# Fitting a helical minibinder to a YcfA family protein

The binder covers a surface made of beta strands, neighboring loops and part of a helix on its target, a YcfA family protein from Cyanophyceae. Every structure and binding outcome here is a computational prediction, and none comes from an experiment.

Target sequence: MTKKEKLEKKAKERPQNLTFEEFETLLRQSGWILSRQKGSHRLWCSPNRQLLPIQPRKDGKAKLYQVQQFLNYQEEEKQCL

Starting 72-residue binder: MSAKEKLDIVQKISAALILMWSDLDFIIKTKDGSDENIRRKAIVEELMEIMDEIGDELFEEYVKEKEKKKNQ

Predicted starting complex, target first:
Amino acid sequence: MTKKEKLEKKAKERPQNLTFEEFETLLRQSGWILSRQKGSHRLWCSPNRQLLPIQPRKDGKAKLYQVQQFLNYQEEEKQCL
Amino acid sequence: MSAKEKLDIVQKISAALILMWSDLDFIIKTKDGSDENIRRKAIVEELMEIMDEIGDELFEEYVKEKEKKKNQ
Repeated sequence: MTKKEKLEKKAKERPQNLTFEEFETLLRQSGWILSRQKGSHRLWCSPNRQLLPIQPRKDGKAKLYQVQQFLNYQEEEKQCL
Repeated sequence: MSAKEKLDIVQKISAALILMWSDLDFIIKTKDGSDENIRRKAIVEELMEIMDEIGDELFEEYVKEKEKKKNQ
């Protein structure tokens, strides 16, 4: 299983365990590009030009609703292509 | 309006604020570092902090909504 496939499975099945670093790795490997940054605020841009702001929780984990928004965009972009 | 729908709005606003911050930061550094542009950038930074606080509160509600749906 590729790194992207492992992280995507983790994001879908156990998003509460996904670290912020793992989330950004998944974004990069999914073709998203870091567009803007201000401190801990990171604005990522999808291949279809969707914007997703993310930031870490205090414990270093990804925020669940931001992970869910990413997964929703990935599904939508598959269907639109 | 559900917590999820409110979080979607918060995320759209947060994206716009980061873009505004970046544009103002660029203008200040390259063209027009006027007090007015510095004040505008500070206002955007304040709004970003407010949206962080609102988003954190809404996240707690989002978790409750997911648990309520799971228990049905």

The target's strands offer nonpolar L43, L51 and P53 alongside R36, K38 and H41. Its loops contribute Q55, R57 and K63, and its helix presents L64, Y65, Q66 and Q69. Two binder helices lie against this surface. Each round mutates the parent, meaning the best design so far.

## Round 1: A15M, D52R

Binder A15 rests on target P53, while D52 hydrogen-bonds to target H41 and Q55. What happens when A15M and D52R lengthen both side chains?

Result: Predicted affinity decreases, and the starting design remains the parent. M15 reaches target L43 and L51 instead of P53. R52 leans on H41 and trades its hydrogen bonds for one to target S40. Either crowding at 15 or added positive charge near a basic surface could be responsible.

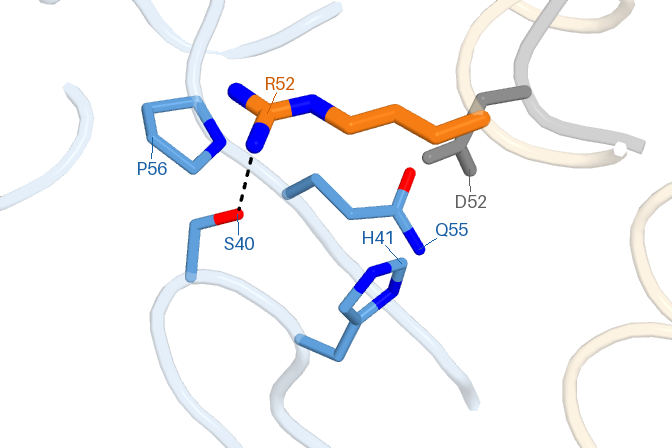
D52R near target S40, H41 and Q55, with the old side chain gray, the new one orange and target residues blue. In every panel, a dashed line is a polar contact in that particular model; a bond that most other predictions lack is treated as absent in the text.

## Round 2: S14N, I18L

In the binder's first helix, S14 touches target P53, and I18 sits against target R36, H41 and L43. Do mutations as modest as S14N and I18L matter?

Result: Predicted affinity increases, and both mutations enter the parent. N14 stays on P53, while L18 keeps the isoleucine's partners and adds target R42. Leucine branches farther from the backbone and may fit these strands better, though N14 could also contribute.

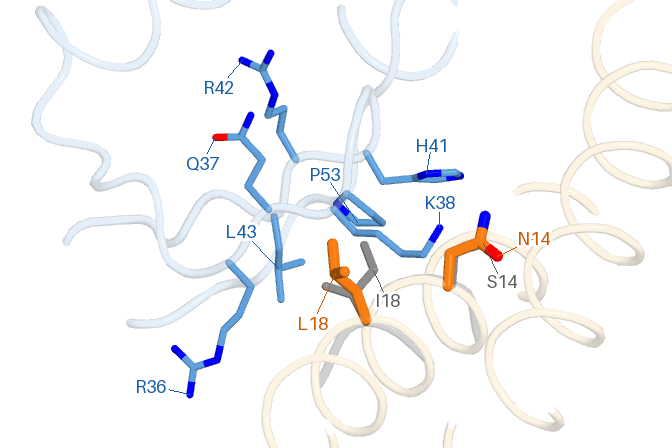
I18L and S14N beside target R36, H41, R42, L43 and P53.

## Round 3: L18Y, L19E

Binder L18 and L19 share target R36 and L43, with L18 also meeting H41 and R42. How do a ring and an acid, L18Y and L19E, fare here?

Result: The pair is predicted to diminish binding and is dropped. Y18 exchanges R36 for target P53. E19 forms a salt bridge with R36 but leaves L43, so the new charge pair may not repay the disturbed nonpolar packing.

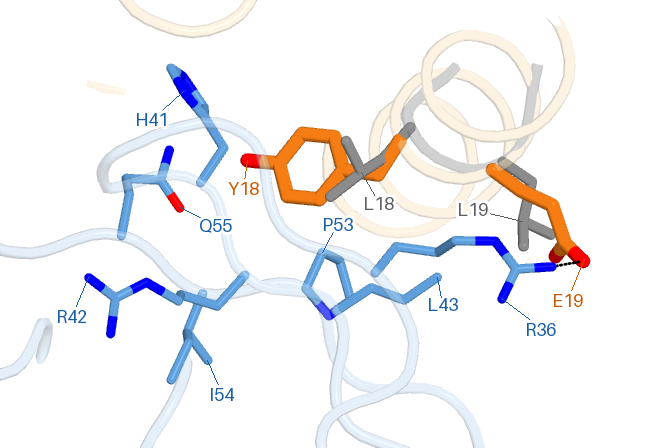
L18Y and L19E with target R36, H41, L43 and P53.

## Round 4: L19T, D52S

Binder L19 covers target R36 and L43, and D52 bonds to target H41 and Q55. What follows from the smaller side chains of L19T and D52S?

Result: Predicted affinity is about unchanged, so the parent stays. T19 retains only R36, and S52 only Q55. A new salt bridge from binder D23 to R36 may offset the losses.

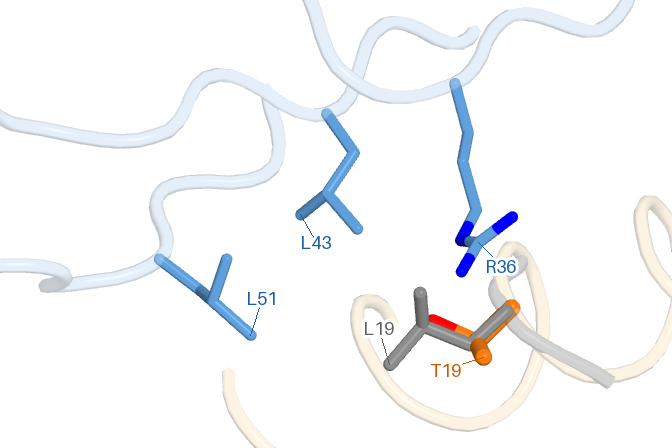
L19T near target R36, L43 and L51.

## Round 5: A15L, D56E, Y62M

Binder A15 meets target P53, D56 pairs with target K63, and Y62 lies on target L64 and Y65. What do A15L, D56E and Y62M do together?

Result: Predicted affinity decreases sharply, and none is kept. E56 preserves the salt bridge, but L15 shifts to target L43 and L51, and M62 has no lasting partner. Bulk at 15 and loss of the aromatic ring are both plausible causes.

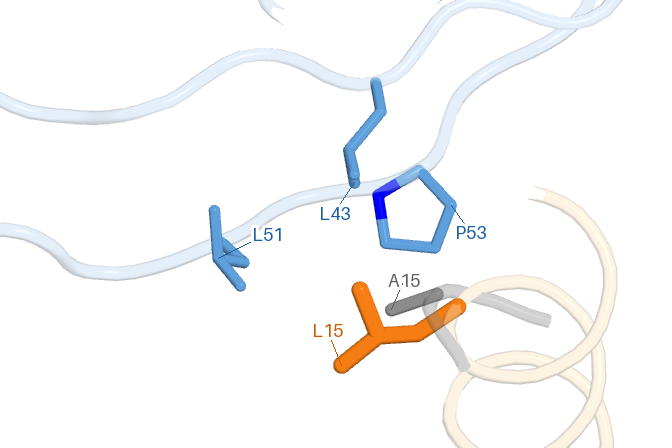
A15L among target L43, L51 and P53.

## Round 6: L7F, D52E

Binder L7 touches target Y65, while D52 links target H41 and Q55. What comes of enlarging them with L7F and D52E?

Result: The pair is predicted to be tolerated, without displacing the parent. F7 stays on Y65. E52 keeps the H41 bond and forms a salt bridge with target K63, but binder Y62 loses target L64 and Y65. Gains and losses may cancel.

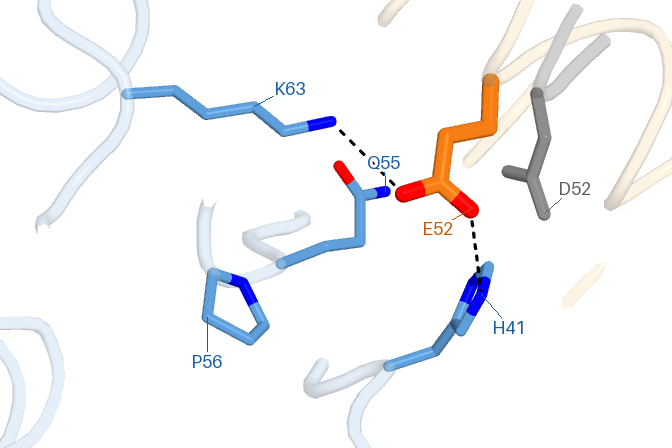
D52E beside target H41, Q55 and K63.

## Round 7: E45Q, K66E

In the second helix, binder E45 lies against target K38, and K66 grazes target L64. Does altering their charges through E45Q and K66E make a difference?

Result: Predicted binding holds level, and the parent is retained. Q45 still meets K38, E66 makes no stable contact, and binder D23 pairs with target R36. Neither original charge appears essential.

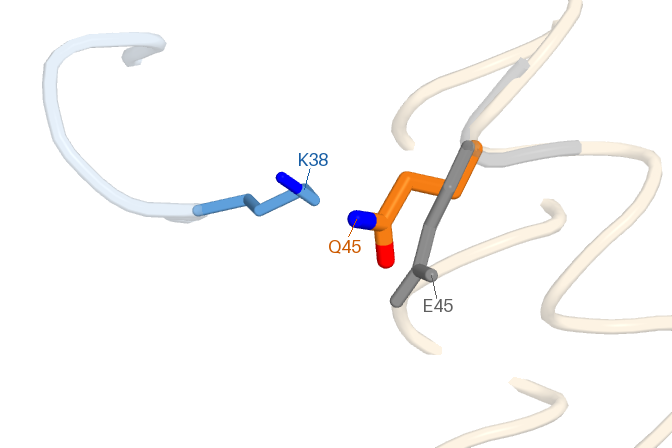
E45Q next to target K38.

## Round 8: L7F, D52L

L7F returns at the contact with target Y65, now with D52L. What if the binder side chain that hydrogen-bonds to target H41 and Q55 becomes nonpolar?

Result: Predicted affinity scarcely moves, leaving the parent in place. L52 nestles against both partners and F7 against Y65, while binder Y62 again loses its contacts. Packing seems able to stand in for the hydrogen bonds at 52.

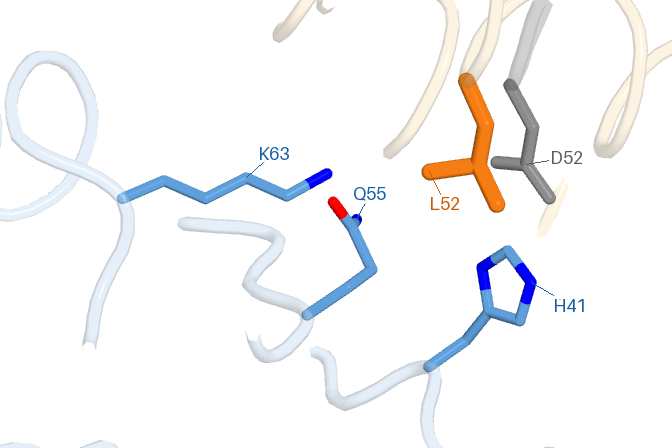
D52L with target H41, Q55 and K63.

## Round 9: A15I, L19S

Binder A15 sits on target P53, a helical turn from L19 on target R36 and L43. What happens when A15I adds bulk and L19S removes it?

Result: The combination is predicted to be severely damaging and is discarded. I15 touches target L43, L51 and P53, while S19 only skims its partners. Binder Q11 loses its hydrogen bond to the P53 backbone, and D8 its bond to target Q69. The branched isoleucine may wedge the helix out of position.

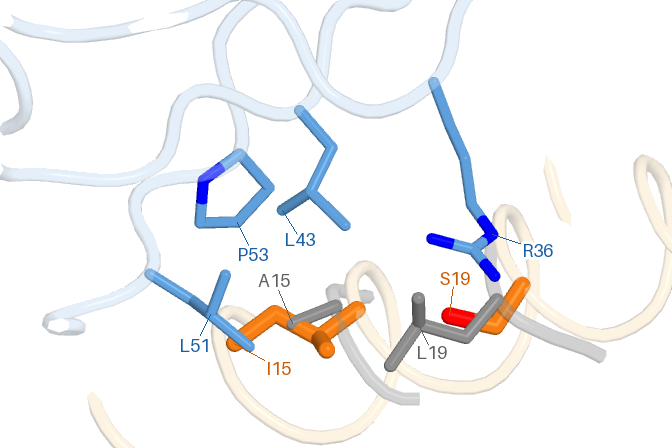
A15I and L19S near target R36, L43, L51 and P53.

## Round 10: Q11A, N14D, F59W

Binder Q11 hydrogen-bonds to target Q69 and the P53 backbone, N14 touches P53, and F59 contacts target R57, K63, L64 and Y65. Where do Q11A, N14D and F59W lead?

Result: They are predicted to diminish binding, so the parent stands. A11 and D14 both touch P53, but alanine cannot supply glutamine's hydrogen bonds. W59 keeps only L64 and Y65. The missing bonds are a likely cost, although no mutation is tested alone.

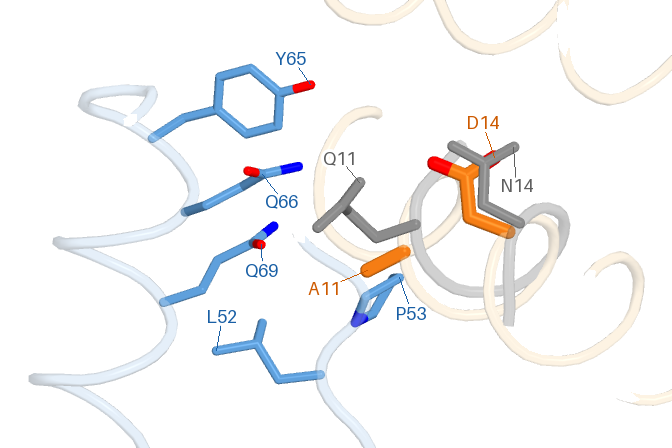
Q11A and N14D beside target P53, Y65 and Q69.

## Round 11: A15D, D23Q, F59Y

Binder A15 faces target P53, D23 brushes target R36, and F59 lies against target R57 and K63 through Y65. How does the interface respond to A15D, D23Q and F59Y?

Result: Predicted affinity decreases steeply, and the mutations are set aside. The binder cannot be placed reliably, so contacts offer no explanation. Burying a charge at 15 against nonpolar residues is one possible penalty.

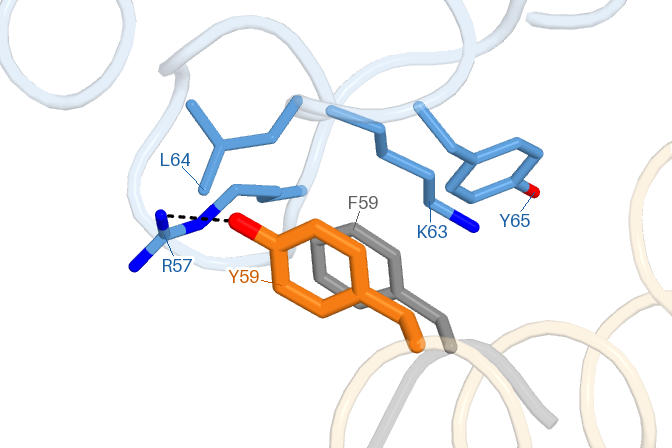
F59Y with target R57, K63, L64 and Y65.

## Round 12: Q11L, D52Y, K66D

Binder Q11 bonds to target P53 and Q69, D52 bonds to target H41 and Q55, and K66 just reaches target L64. What is the effect of Q11L, D52Y and K66D?

Result: The set is predicted to diminish binding greatly and is not adopted. L11 rests on target P53 and Y65, and Y52 on H41 and Q55, all without hydrogen bonds. D66 has no regular partner. Since rounds 7 and 8 tolerate an acid at 66 and lost bonds at 52, suspicion falls on Q11L or the tyrosine's bulk.

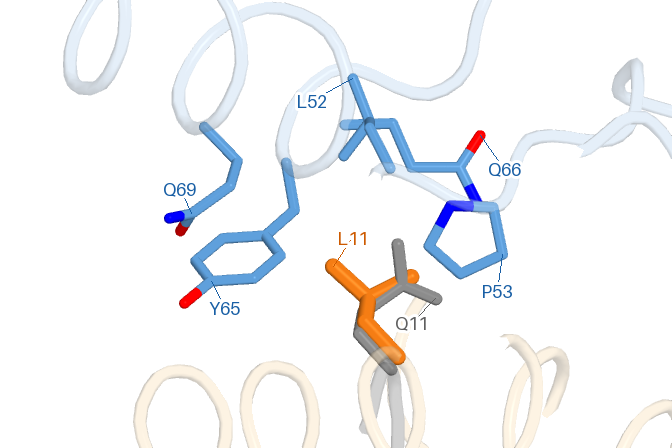
Q11L near target P53, Y65, Q66 and Q69.

## Round 13: L19F, W21F, S22R

Binder L19 contacts target R36 and L43, W21 lies along target K38, and S22 hydrogen-bonds to R36. What should we expect from L19F, W21F and S22R?

Result: These mutations are predicted to be highly damaging, and the parent continues. The modelled arrangement is too uncertain to show why. Arginine at 22 might repel R36, and the altered rings might fit poorly.

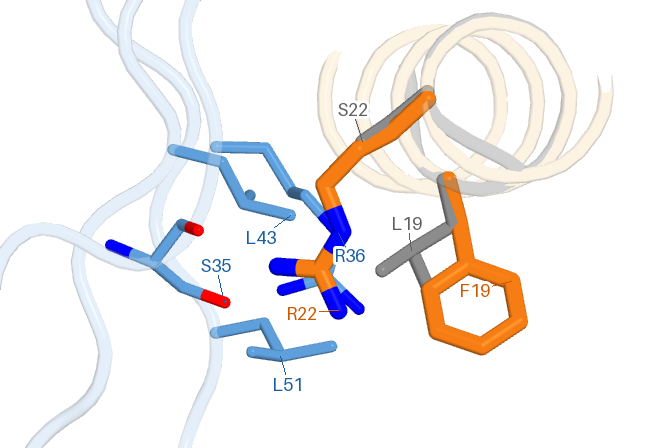
L19F and S22R, overlaid on the parent's pose, near target S35, R36, L43 and L51.

## Round 14: E53K, G55Q, F59E

Binder E53 and G55 make no consistent target contact, whereas F59 touches target R57, K63, L64 and Y65. How do E53K, G55Q and F59E play out?

Result: Together they are predicted to boost binding, and all three pass into the parent. E59 lies against K63 and L64 and hydrogen-bonds to the backbone of L64 and Y65. Its carboxylate probably caps the start of the target helix, where backbone NH groups lack helical partners. Binder V63 also gains contact with L64. The new binder Q55 grazes target Q55, K63 and Q66, and K53 remains unengaged, though either could contribute.

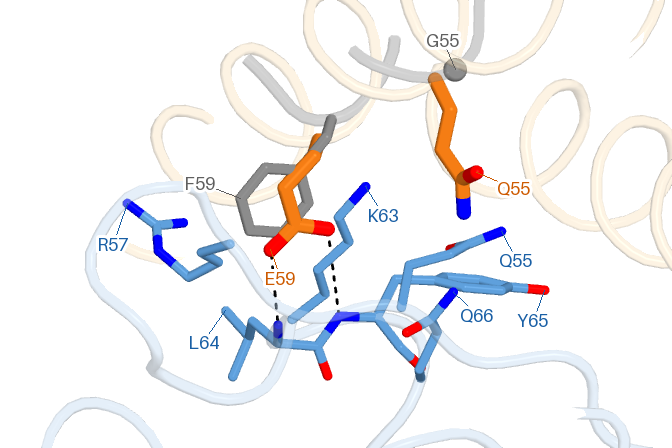
F59E and G55Q beside target Q55, K63, L64, Y65 and Q66.

## Round 15: L18V, E45D, E59Q

Binder L18 spans target R36, H41, R42 and L43, E45 meets target K38, and E59 bonds to the target backbone. What do the conservative mutations L18V, E45D and E59Q bring?

Result: Predicted affinity decreases, and the parent is kept. D45 gains a salt bridge with K38, but V18 loses H41 and R42, and Q59 loses the backbone bonds. This suggests that reach at 18, charge at 59, or both are important.

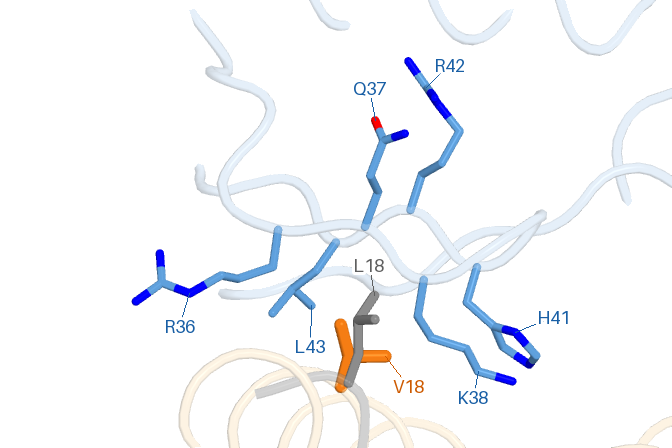
L18V among target R36, H41, R42 and L43.

## Round 16: K4Q, I27K, D35E

Binder K4 lightly touches target Y65, while I27 and D35 have no settled target partners. Do K4Q, I27K and D35E shift the balance?

Result: The trio is predicted to be tolerated but is not carried forward. Q4 still skims Y65, and binder D8 loses a hydrogen bond to it. K27 and E35 stay unengaged, which probably helps explain the level outcome.

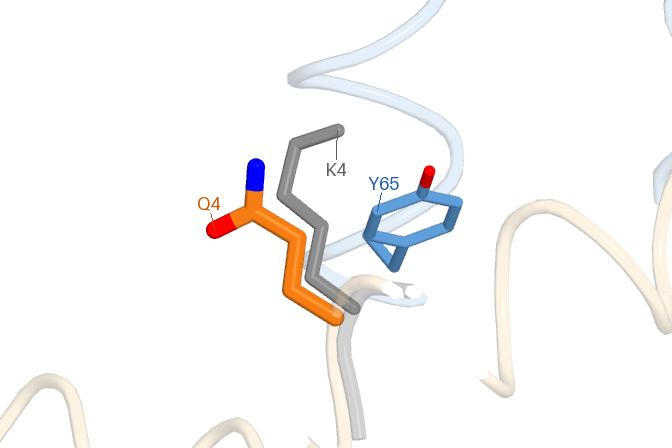
K4Q next to target Y65.

## Round 17: A3V, F26H

Neither A3 nor F26, near opposite ends of the binder's first helix, holds a contact with the target. What do A3V and F26H change?

Result: Predicted affinity stays about the same, and so the parent remains. Neither new side chain engages the target. Contacts from binder K4 and D8 rearrange around target Y65 and Q69, apparently to little net effect.

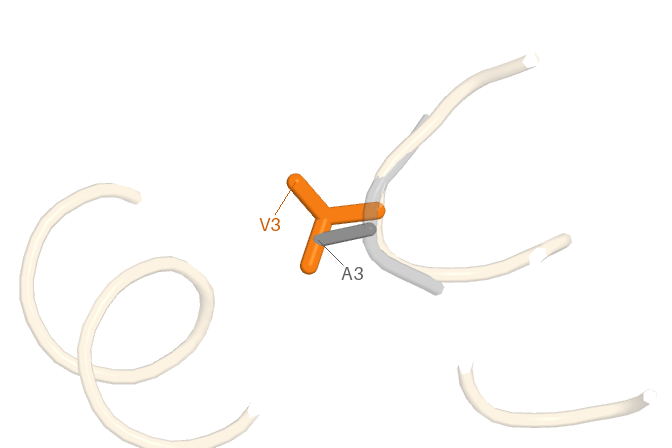
A3V, with no target residue close enough to draw.

## What this target wants from a binder

The best design comes from round 14. It carries S14N, I18L, E53K, G55Q and F59E, with a confidently modelled interface and predicted binding far better than at the start.

Final sequence: MSAKEKLDIVQKINAALLLMWSDLDFIIKTKDGSDENIRRKAIVEELMEIMDKIQDELEEEYVKEKEKKKNQ

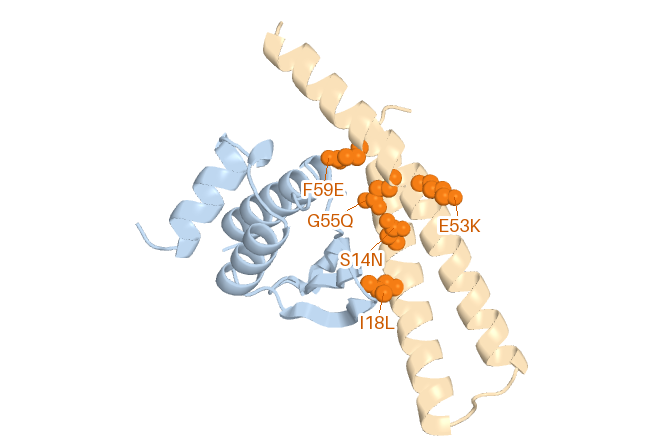
The final complex, with the target pale blue, the binder pale orange and side chains that differ from the start as orange spheres.

On the binder's first helix, the predictions favor glutamine at 11, hydrogen-bonding to target Q66, Q69 and the P53 backbone, with asparagine at 14 and a small alanine at 15 against P53. Leucines at 18 and 19 cover target R36 and L43, although threonine is tolerated at 19. Binder L7 and D8 meet target Y65, while W21 and S22 engage target K38 and R36, respectively.

On the second helix, they favor glutamate at 59, directed at the backbone of target L64 and Y65. Binder D56 pairs with target K63, M48 lies on target K38 and H41, and binder Y62, V63 and K66 gather around L64. Position 52 is more permissive, accepting serine, glutamate or leucine.

The predictions argue against bulk or charge at 15, nonpolar replacements at 11, valine or tyrosine at 18, and arginine at 22 or 52 facing this basic surface. Because the mutations come in groups, each of these preferences remains an inference.